The target was exosome complex component Rrp4.

Target sequence: MDKKEKKNIEKDEEINVEEKTNPEEIEQDRKIVVPGEVIESGSDFLPGEGTRREGKEIVSMRFGLLDMNDKLIKVIPLSGAYVPRPGNVVIGHVYDMTFNGWLIDIASPFNSFLSAMEVGRFVNKNDLSETLNFRDIVVAKIKDIKSRGIDLTMRERGLKRLEGGMLIRINSAKVPRVIGKAGSMVSMLKQETGTNIIVGQNGIIWIGAEDVENELLAKKAIEFIANKPFIHGLTELVKKFLEDEKKKMKITIKPIGPTTEEN

Starting minibinder: MTEQQLAIYVIRFLILSDAEENLLKFAEYYLSKGGKLTFEDIRDWLNENLDDEYAEEFYYEVEFHLPEEDRETIRREMGR

Folding the sequences together gives this model.
């Protein structure tokens, strides 16, 4: 093994960071390491998070992506942050405004921007806060991922500002189980809890109801789903969980109103 | 979609499924292939180590976040 070539490849990747700021491309370009794998040899390197020194060698303690910053060797865990993709529908909040749009926090390490031109309705360019203000919650779609950040849009049906309710956060990799094939799980959750639920593919979930206790019930059910490993019959287990929680909370759930509100 | 990306998805799925035995098996397999797996290597491992229902859950969860082009690649390369 040629340590110099391996190190030079890692340095080249760092030099090209702006060309490779796309989160998907970053995962593609970094080396996968497994527990027990020797990463480097020599006293010049320092073991960082996810690694340890064994004799003259630095070895990985986990599955992850190699992150070598000069002399420091780290392993980034694979069960980590949301990886944004074009076409993903996400939930986020406004944390800053610029002259032509808003910066949205979508629980991603990269900046996300919503242009005023991407709102899909009139925007007063002299006062952007009339359209979206600090801490406003939005449902948006990832339009593009560029070296300088993520471009969002709200020009499609169902993309909007959200009012009231509560936000919860789960691991984005667990979102498919919360939704279920053909939306079967999330539809059951809405009906059983009397809530409206909008699930961002980034793991941010909005829950809205007239009664906060219904929102809390839905939150508990979603967290129950997100904390389970793979198991057969999850839907039936969730129904039983909900039945038990309704008794503990002494809640009677009214039927959900018309289905036209995805807002 | 690359072979490395798919390998990442396998590892992530196994971690999130608390599948420690299969994780260790996959790690040994990965190293035995020199730290590079082809799509065929990954397909063979999945077919040999996951039952049908578990494998179907893997594909559902992985494909959920992917654009259609990547989903088509998975279906073609995995023989689905």
């Amino acid at each position: 093994m040629d340590k110099k070539e391996k190190k030079n490849i890692e340095k080249d990747e760092e030099i090209n960071v702006e060309e490779k700021t796309n989160p998907e491309e970053i995962e593609q370009d970094r080396k996968i390491v497994v527990p027990g794998e020797v990463i480097e040899s020599g006293s010049d390197f320092l073991p960082g998070e996810g690694t340890r020194r064994e004799g003259k060698e630095i070895v990985s303690m986990r599955f992850g992506l190699l992150d070598m910053n000069d002399k420091l060797i780290k392993v980034i865990p694979l069960s980590g942050a949301y990886v944004p993709r074009p076409g993903n529908v996400v939930i986020g909040h406004v944390y800053d405004m610029t002259f032509n749009g808003w910066l949205i926090d979508i629980a991603s390490p990269f900046n996300s921007f919503l242009s005023a031109m991407e709102v899909g309705r009139f925007v007063n360019k002299n006062d952007l806060s009339e359209t979206l203000n600090f801490r406003d919650i939005v449902v948006a779609k990832i339009k593009d991922i560029k070296s300088r950040g993520i471009d969002l849009t709200m020009r499609e049906r169902g993309l909007k500002r959200l009012e009231g309710g509560m936000l919860i956060r789960i691991n984005s990799a667990k979102v498919p189980r919360v939704i279920g094939k053909a939306g079967s799980m999330v539809s059951m959750l809405k009906q059983e809890t009397g809530t409206n639920i909008i699930v961002g593919q980034n793991g941010i979930i909005w829950i809205g109801a007239e009664d906060v206790e219904n929102e809390l019930l839905a939150k508990k059910a979603i967290e129950f789903i997100a904390n389970k490993p793979f198991i057969h019959g999850l839907t039936e287990l969730v129904k039983k969980f909900l039945e038990d929680e309704k008794k503990k909370m002494k809640i009677t759930i009214k039927p959900i109103g018309p289905t036209t509100e995805e807002n | 979609m690359t072979e490395q990306q798919l390998a990442i998805y396998v590892i992530r799925f196994l971690i999130l499924s608390d599948a420690e035995e299969n994780l260790l098996k996959f790690a040994e397999y990965y190293l035995s292939k020199g730290g590079k797996l082809t799509f065929e290597d990954i397909r063979d491992w999945l077919n040999e180590n996951l039952d049908d229902e578990y494998a179907e859950e893997f594909y559902y969860e992985v494909e959920f976040h992917l654009p259609e082009e990547d989903r088509e690649t998975i279906r073609r390369e995995m023989g689905r």

All structures and outcomes here were computed rather than measured, so every verdict on binding is a prediction.

In the first trial, Y60K+F64R was predicted to fall far short of the reference (the running best, initially the starting design). Binder Tyr60 had hydrogen-bonded to the backbone of target Pro176 and Gly180, while binder Phe64 lay against target Val175, Pro176 and Ile179. The variant could not be placed reliably, perhaps because flexible, charged side chains suited this largely nonpolar patch poorly.

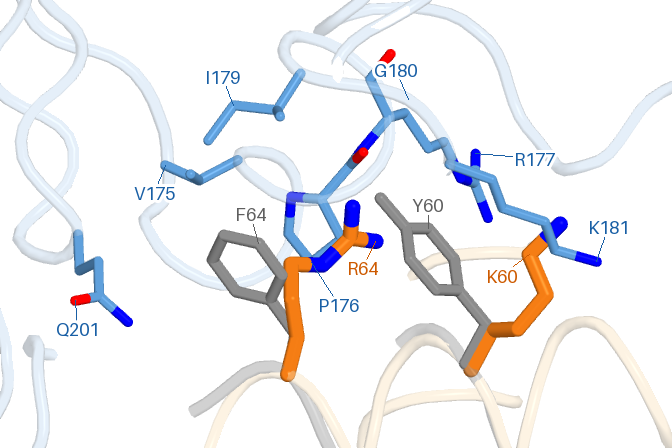
F64R and Y60K overlaid on the earlier pose near target Pro176, Ile179 and Gly180, with old side chains gray, new ones orange and target residues blue. Here and below, any dashes link polar atoms that lie close in one sampled model; the text goes by what most predictions agree on, which may be fewer bonds.

After Y30S+E57K, the modelled interface was plausibly far less stable. Binder Tyr30 had hydrogen-bonded to the backbone of target Ile32, and binder Glu57 had rested on target Phe230. No dependable pose emerged. Serine may have been too short, or lysine repelled by target Arg177.

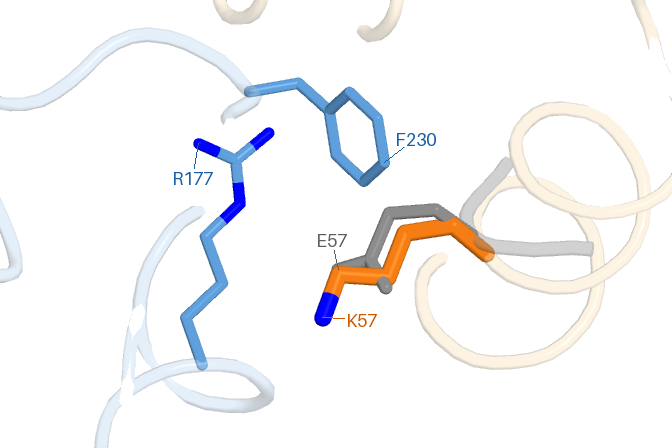
E57K beside target Arg177 and Phe230.

The Y9E+Y54F mutant looked like an improvement in the predictions and became the reference. Binder Glu9 gave up tyrosine's hydrogen bond to target Arg85, while binder Phe54 stayed on target Phe230. Elsewhere, binder Ser17 gained a backbone-to-backbone hydrogen bond with target Phe230, and binder Asp51 bonded to target His232. These gains may have outweighed the losses, though neither swap could be credited alone.

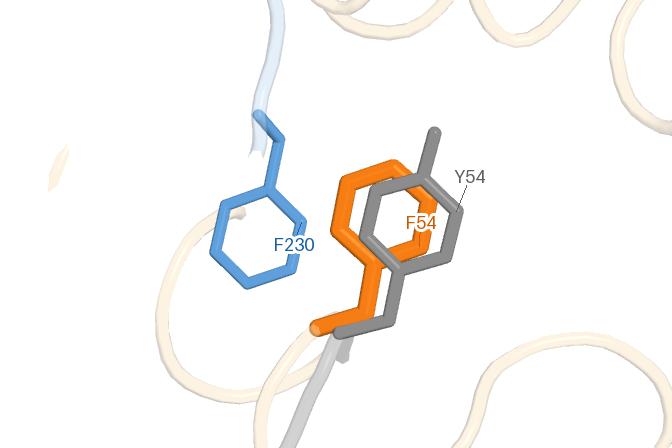
Y54F beside target Phe230.

F13L+D51L amounted to a large downgrade in predicted binding. Binder Phe13 had only grazed target Arg177, whereas binder Asp51 had made a hydrogen bond to target His232 that a leucine side chain could not supply. Without a trustworthy pose, the cause stayed uncertain.

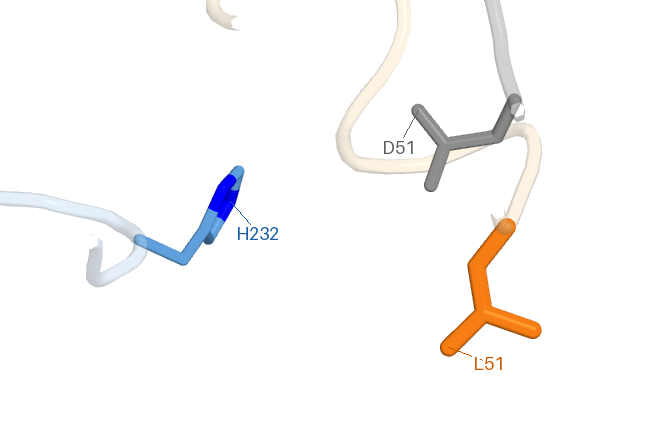
D51L beside target His232.

D51K+E56Q was predicted to underperform the reference. Binder Lys51 lost the hydrogen bond to target His232, and binder Gln56 lost a faint contact with target Lys181. The backbone bond between binder Ser17 and target Phe230 also disappeared, suggesting a disturbance beyond the swapped positions.

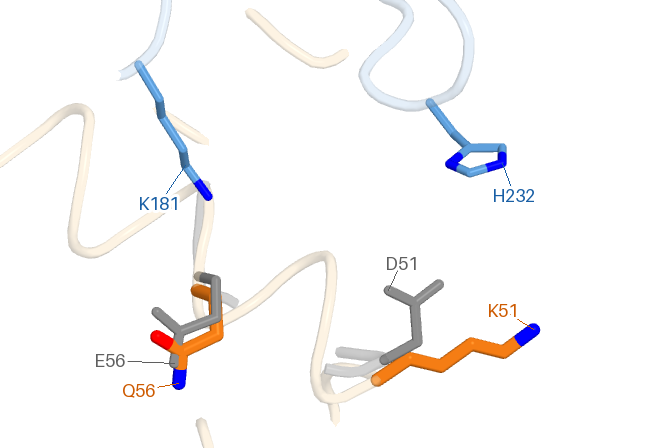
D51K and E56Q with target His232 and Lys181.

With D41E+E57W, the modelled interface was plausibly as stable as before, and the reference stayed. Binder position 41 made no lasting contact either way. Binder Trp57 traded a salt bridge with target Arg177 for packing against target Arg177 and Lys181, still touching Phe230. The added packing may have offset the lost bridge and the lost bond from binder Asp51 to target His232.

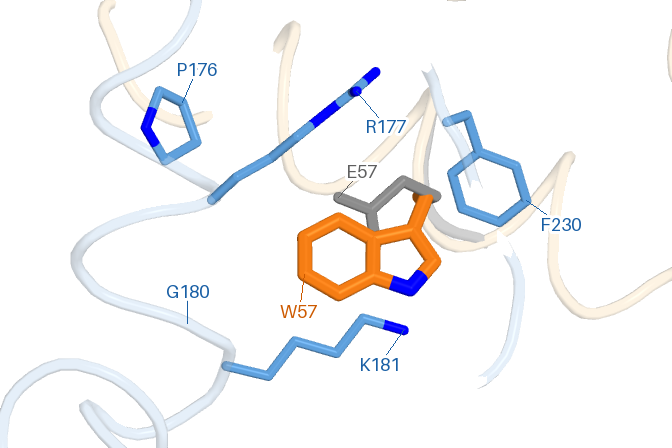
E57W among target Arg177, Lys181 and Phe230.

The S17D+F54V+Y60I mutant looked like a step backward in predicted binding. Binder Asp17 formed salt bridges with target Lys174 and Arg177, and binder Val54 still reached target Phe230. However, binder Ile60 merely brushed target Pro176, lacking tyrosine's hydrogen bonds, a loss the new charge pairs apparently could not repay.

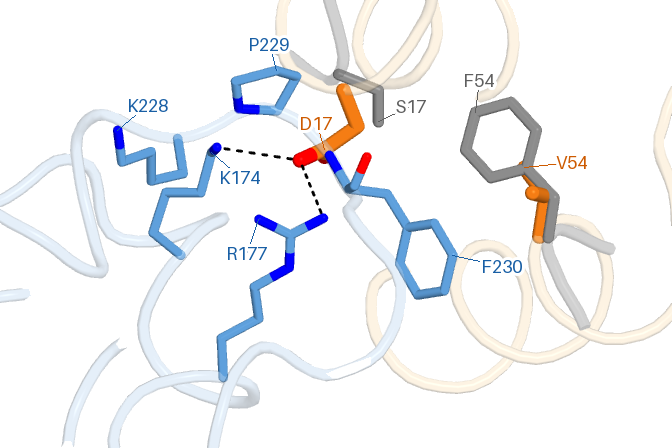
S17D and F54V with target Lys174, Arg177 and Phe230.

R12K+F54M counted as an upgrade to predicted binding and was carried forward. Binder Lys12 leaned on target Leu78 where arginine had bonded to its backbone, and binder Met54 kept the contact with target Phe230. Binder Asp51 settled against target His232, and binder Glu53 moved its hydrogen bond from that histidine to the backbone of target Gly233. Flexible methionine may have eased this fit, but it was not tested alone.

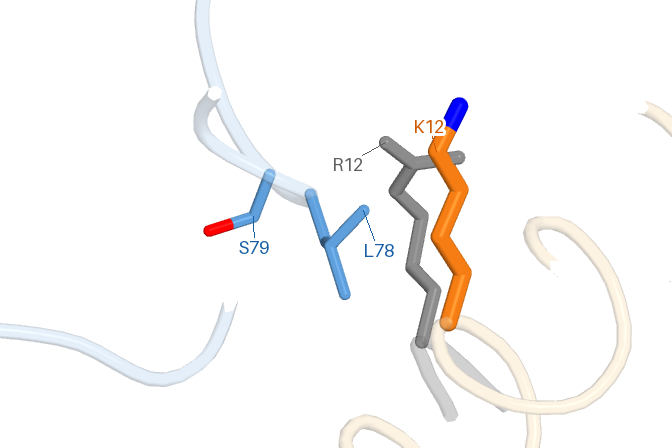
R12K beside target Leu78 and Ser79.

F13E+S17Y+E61Y was predicted to trail the reference by a wide margin. Binder Ser17 had hydrogen-bonded to target Arg177 and Phe230, binder Glu61 had formed a salt bridge with that arginine, and binder Phe13 had skimmed it. No reliable pose was found; crowding at the serine's site and loss of the bridge were both possible causes.

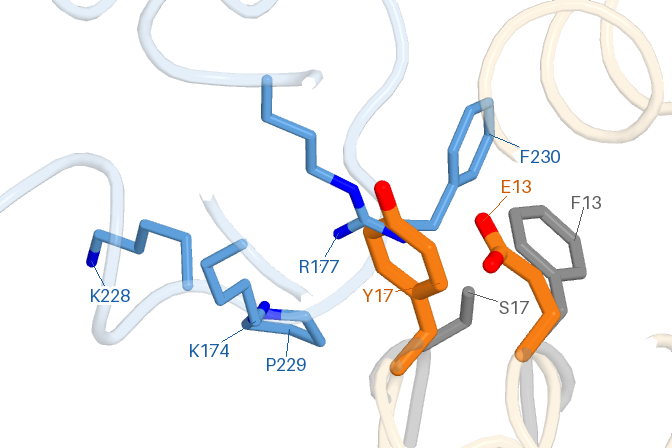
S17Y and F13E overlaid on the earlier pose near target Lys174, Arg177 and Phe230.

After K36E+E57Q+F58L, the modelled interface was plausibly more stable, and this variant became the reference. Binder Gln57 stayed on target Phe230 without the salt bridge to target Arg177, which now met binder Leu16. Binder positions 36 and 58 had no persistent target contact before or after. The contacts did not clearly explain the gain.

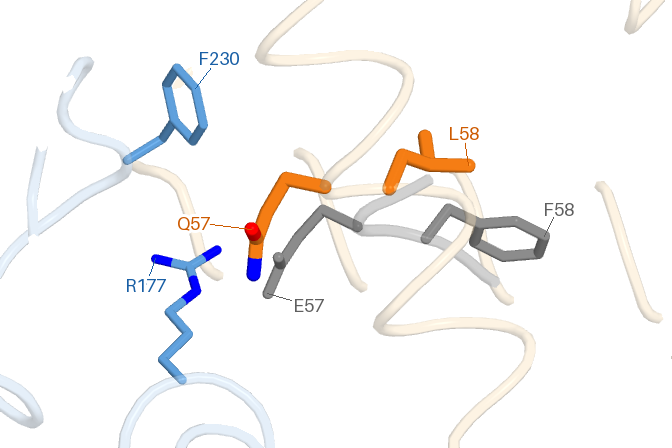
E57Q and F58L with target Arg177 and Phe230.

The L16I+Y60H+H65L mutant looked like a setback in the predictions. Binder Ile16 kept leucine's partners, but binder His60 no longer reached target Gly180 or Lys181, and binder Leu65 lost the hydrogen bond to target Gln201. Those losses seemed the likelier explanation.

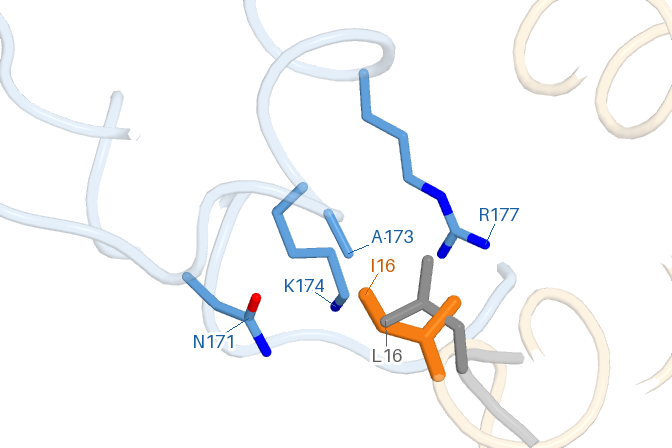
L16I among target Ala173, Lys174 and Arg177.

D18Y+D51W+Y60D came out as a steep downgrade to expected binding. Binder Asp18, Asp51 and Tyr60 had touched target Pro229, His232 and Pro176, respectively. The variant had no convincing placement, possibly because bulky rings replaced small loop residues while a short acid replaced a well-seated ring.

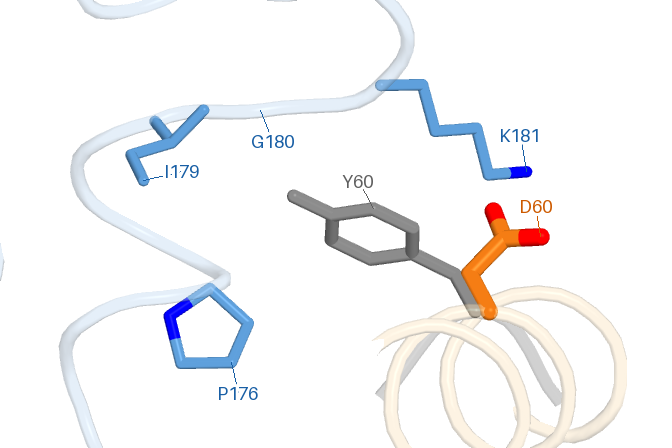
Y60D overlaid on the earlier pose near target Pro176, Gly180 and Lys181.

E9P+D51N was predicted to underperform the reference badly. Binder Pro9 removed a charge lying unfavorably near target Glu27, but proline may have distorted the binder's first helix. Binder Asn51 lost hold of target His232, and binder Ser17 lost its backbone bond and packing with target Phe230.

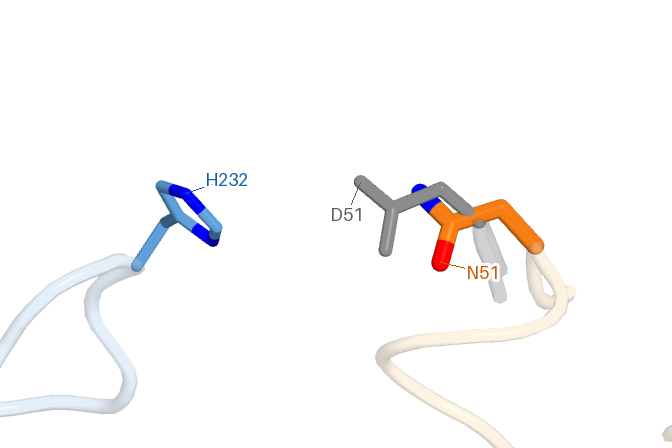
D51N beside target His232.

Following S17D+Y60Q, the computed interface was plausibly much less stable. Binder Asp17 stayed against target Phe230 but lost serine's hydrogen bond to target Arg177. Binder Gln60 only grazed target Pro176 and Lys181, suggesting that polarity alone could not replace the tyrosine.

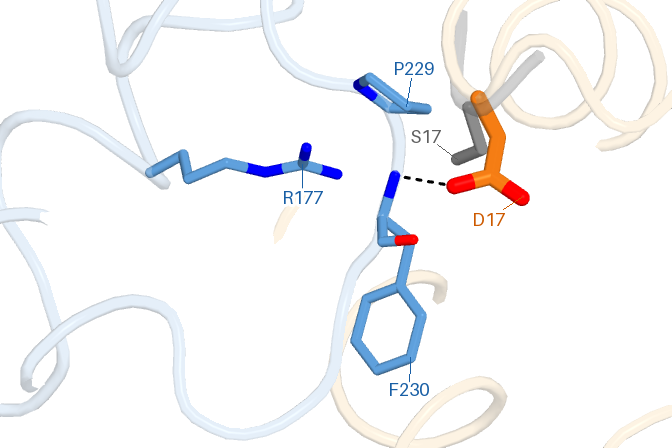
S17D with target Arg177, Pro229 and Phe230.

The Q4K+D18Y+M54I mutant looked like a long step backward in predicted binding. Binder Gln4 had hydrogen-bonded to the backbone of target Arg30, while binder Asp18 and Met54 lay against target Pro229 and Phe230. With no credible pose, the drop could not be traced to any one swap.

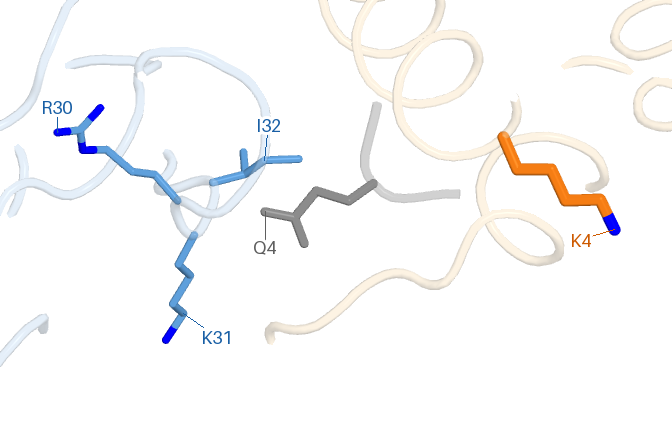
Q4K overlaid on the earlier pose near target Arg30, Lys31 and Ile32.

D18H+Y60E+E61Y was predicted to rank far below the reference. The swaps replaced binder Asp18 beside target Pro229, binder Tyr60 on target Pro176, and binder Glu61, the charge partner of target Arg177. The variant's placement was unresolved, but losing the seated ring and the neighboring salt bridge together was a plausible cause.

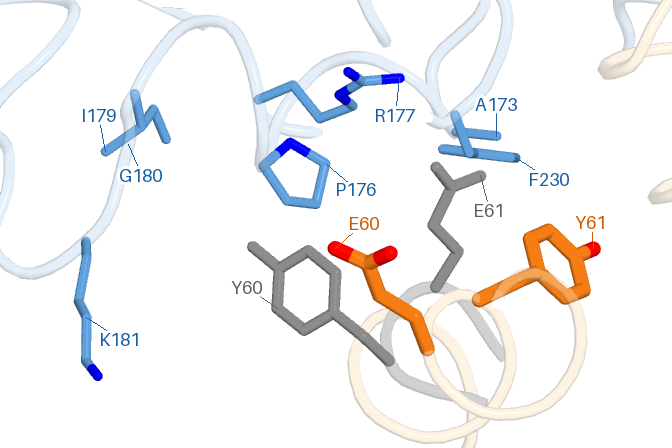
Y60E and E61Y among target Pro176, Arg177, Gly180 and Lys181.

The best design overall carried Y9E+R12K+K36E+Y54M+E57Q+F58L. It had a confidently modelled interface and was predicted to bind far better than the start.

Final sequence: MTEQQLAIEVIKFLILSDAEENLLKFAEYYLSKGGELTFEDIRDWLNENLDDEMAEQLYYEVEFHLPEEDRETIRREMGR

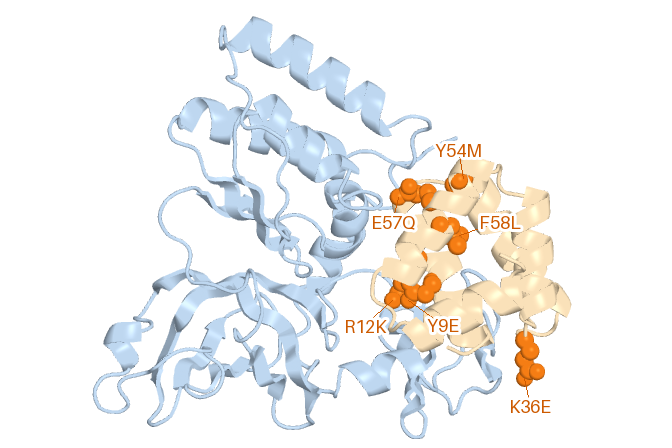
The whole final complex, with the target pale blue, the binder pale orange and side chains that differ from the start as orange spheres.

Against Rrp4, the predictions favored aromatic side chains over the target stretch from Val175 to Lys181, supplied by binder Tyr60 and Phe64. Every variant lacking Tyr60 fared worse, although each carried other swaps too. Around target Arg177, Pro229, Phe230 and His232, they favored the binder's small Ser17 and acidic Asp18, Asp51 and Glu61, with methionine at binder position 54 and no apparent need for a charge at 57. Binder Ile8, Ile11, Leu23, Ala27, Tyr30 and Leu31 covered the nonpolar target patch around Ile32, Val34, Phe63 and Leu78, though most were never varied.

The predictions disfavored combinations that put bulky rings at binder positions 17, 18 or 61, charges at 60 or 64, proline in the first helix, or any tested substitute for Asp51.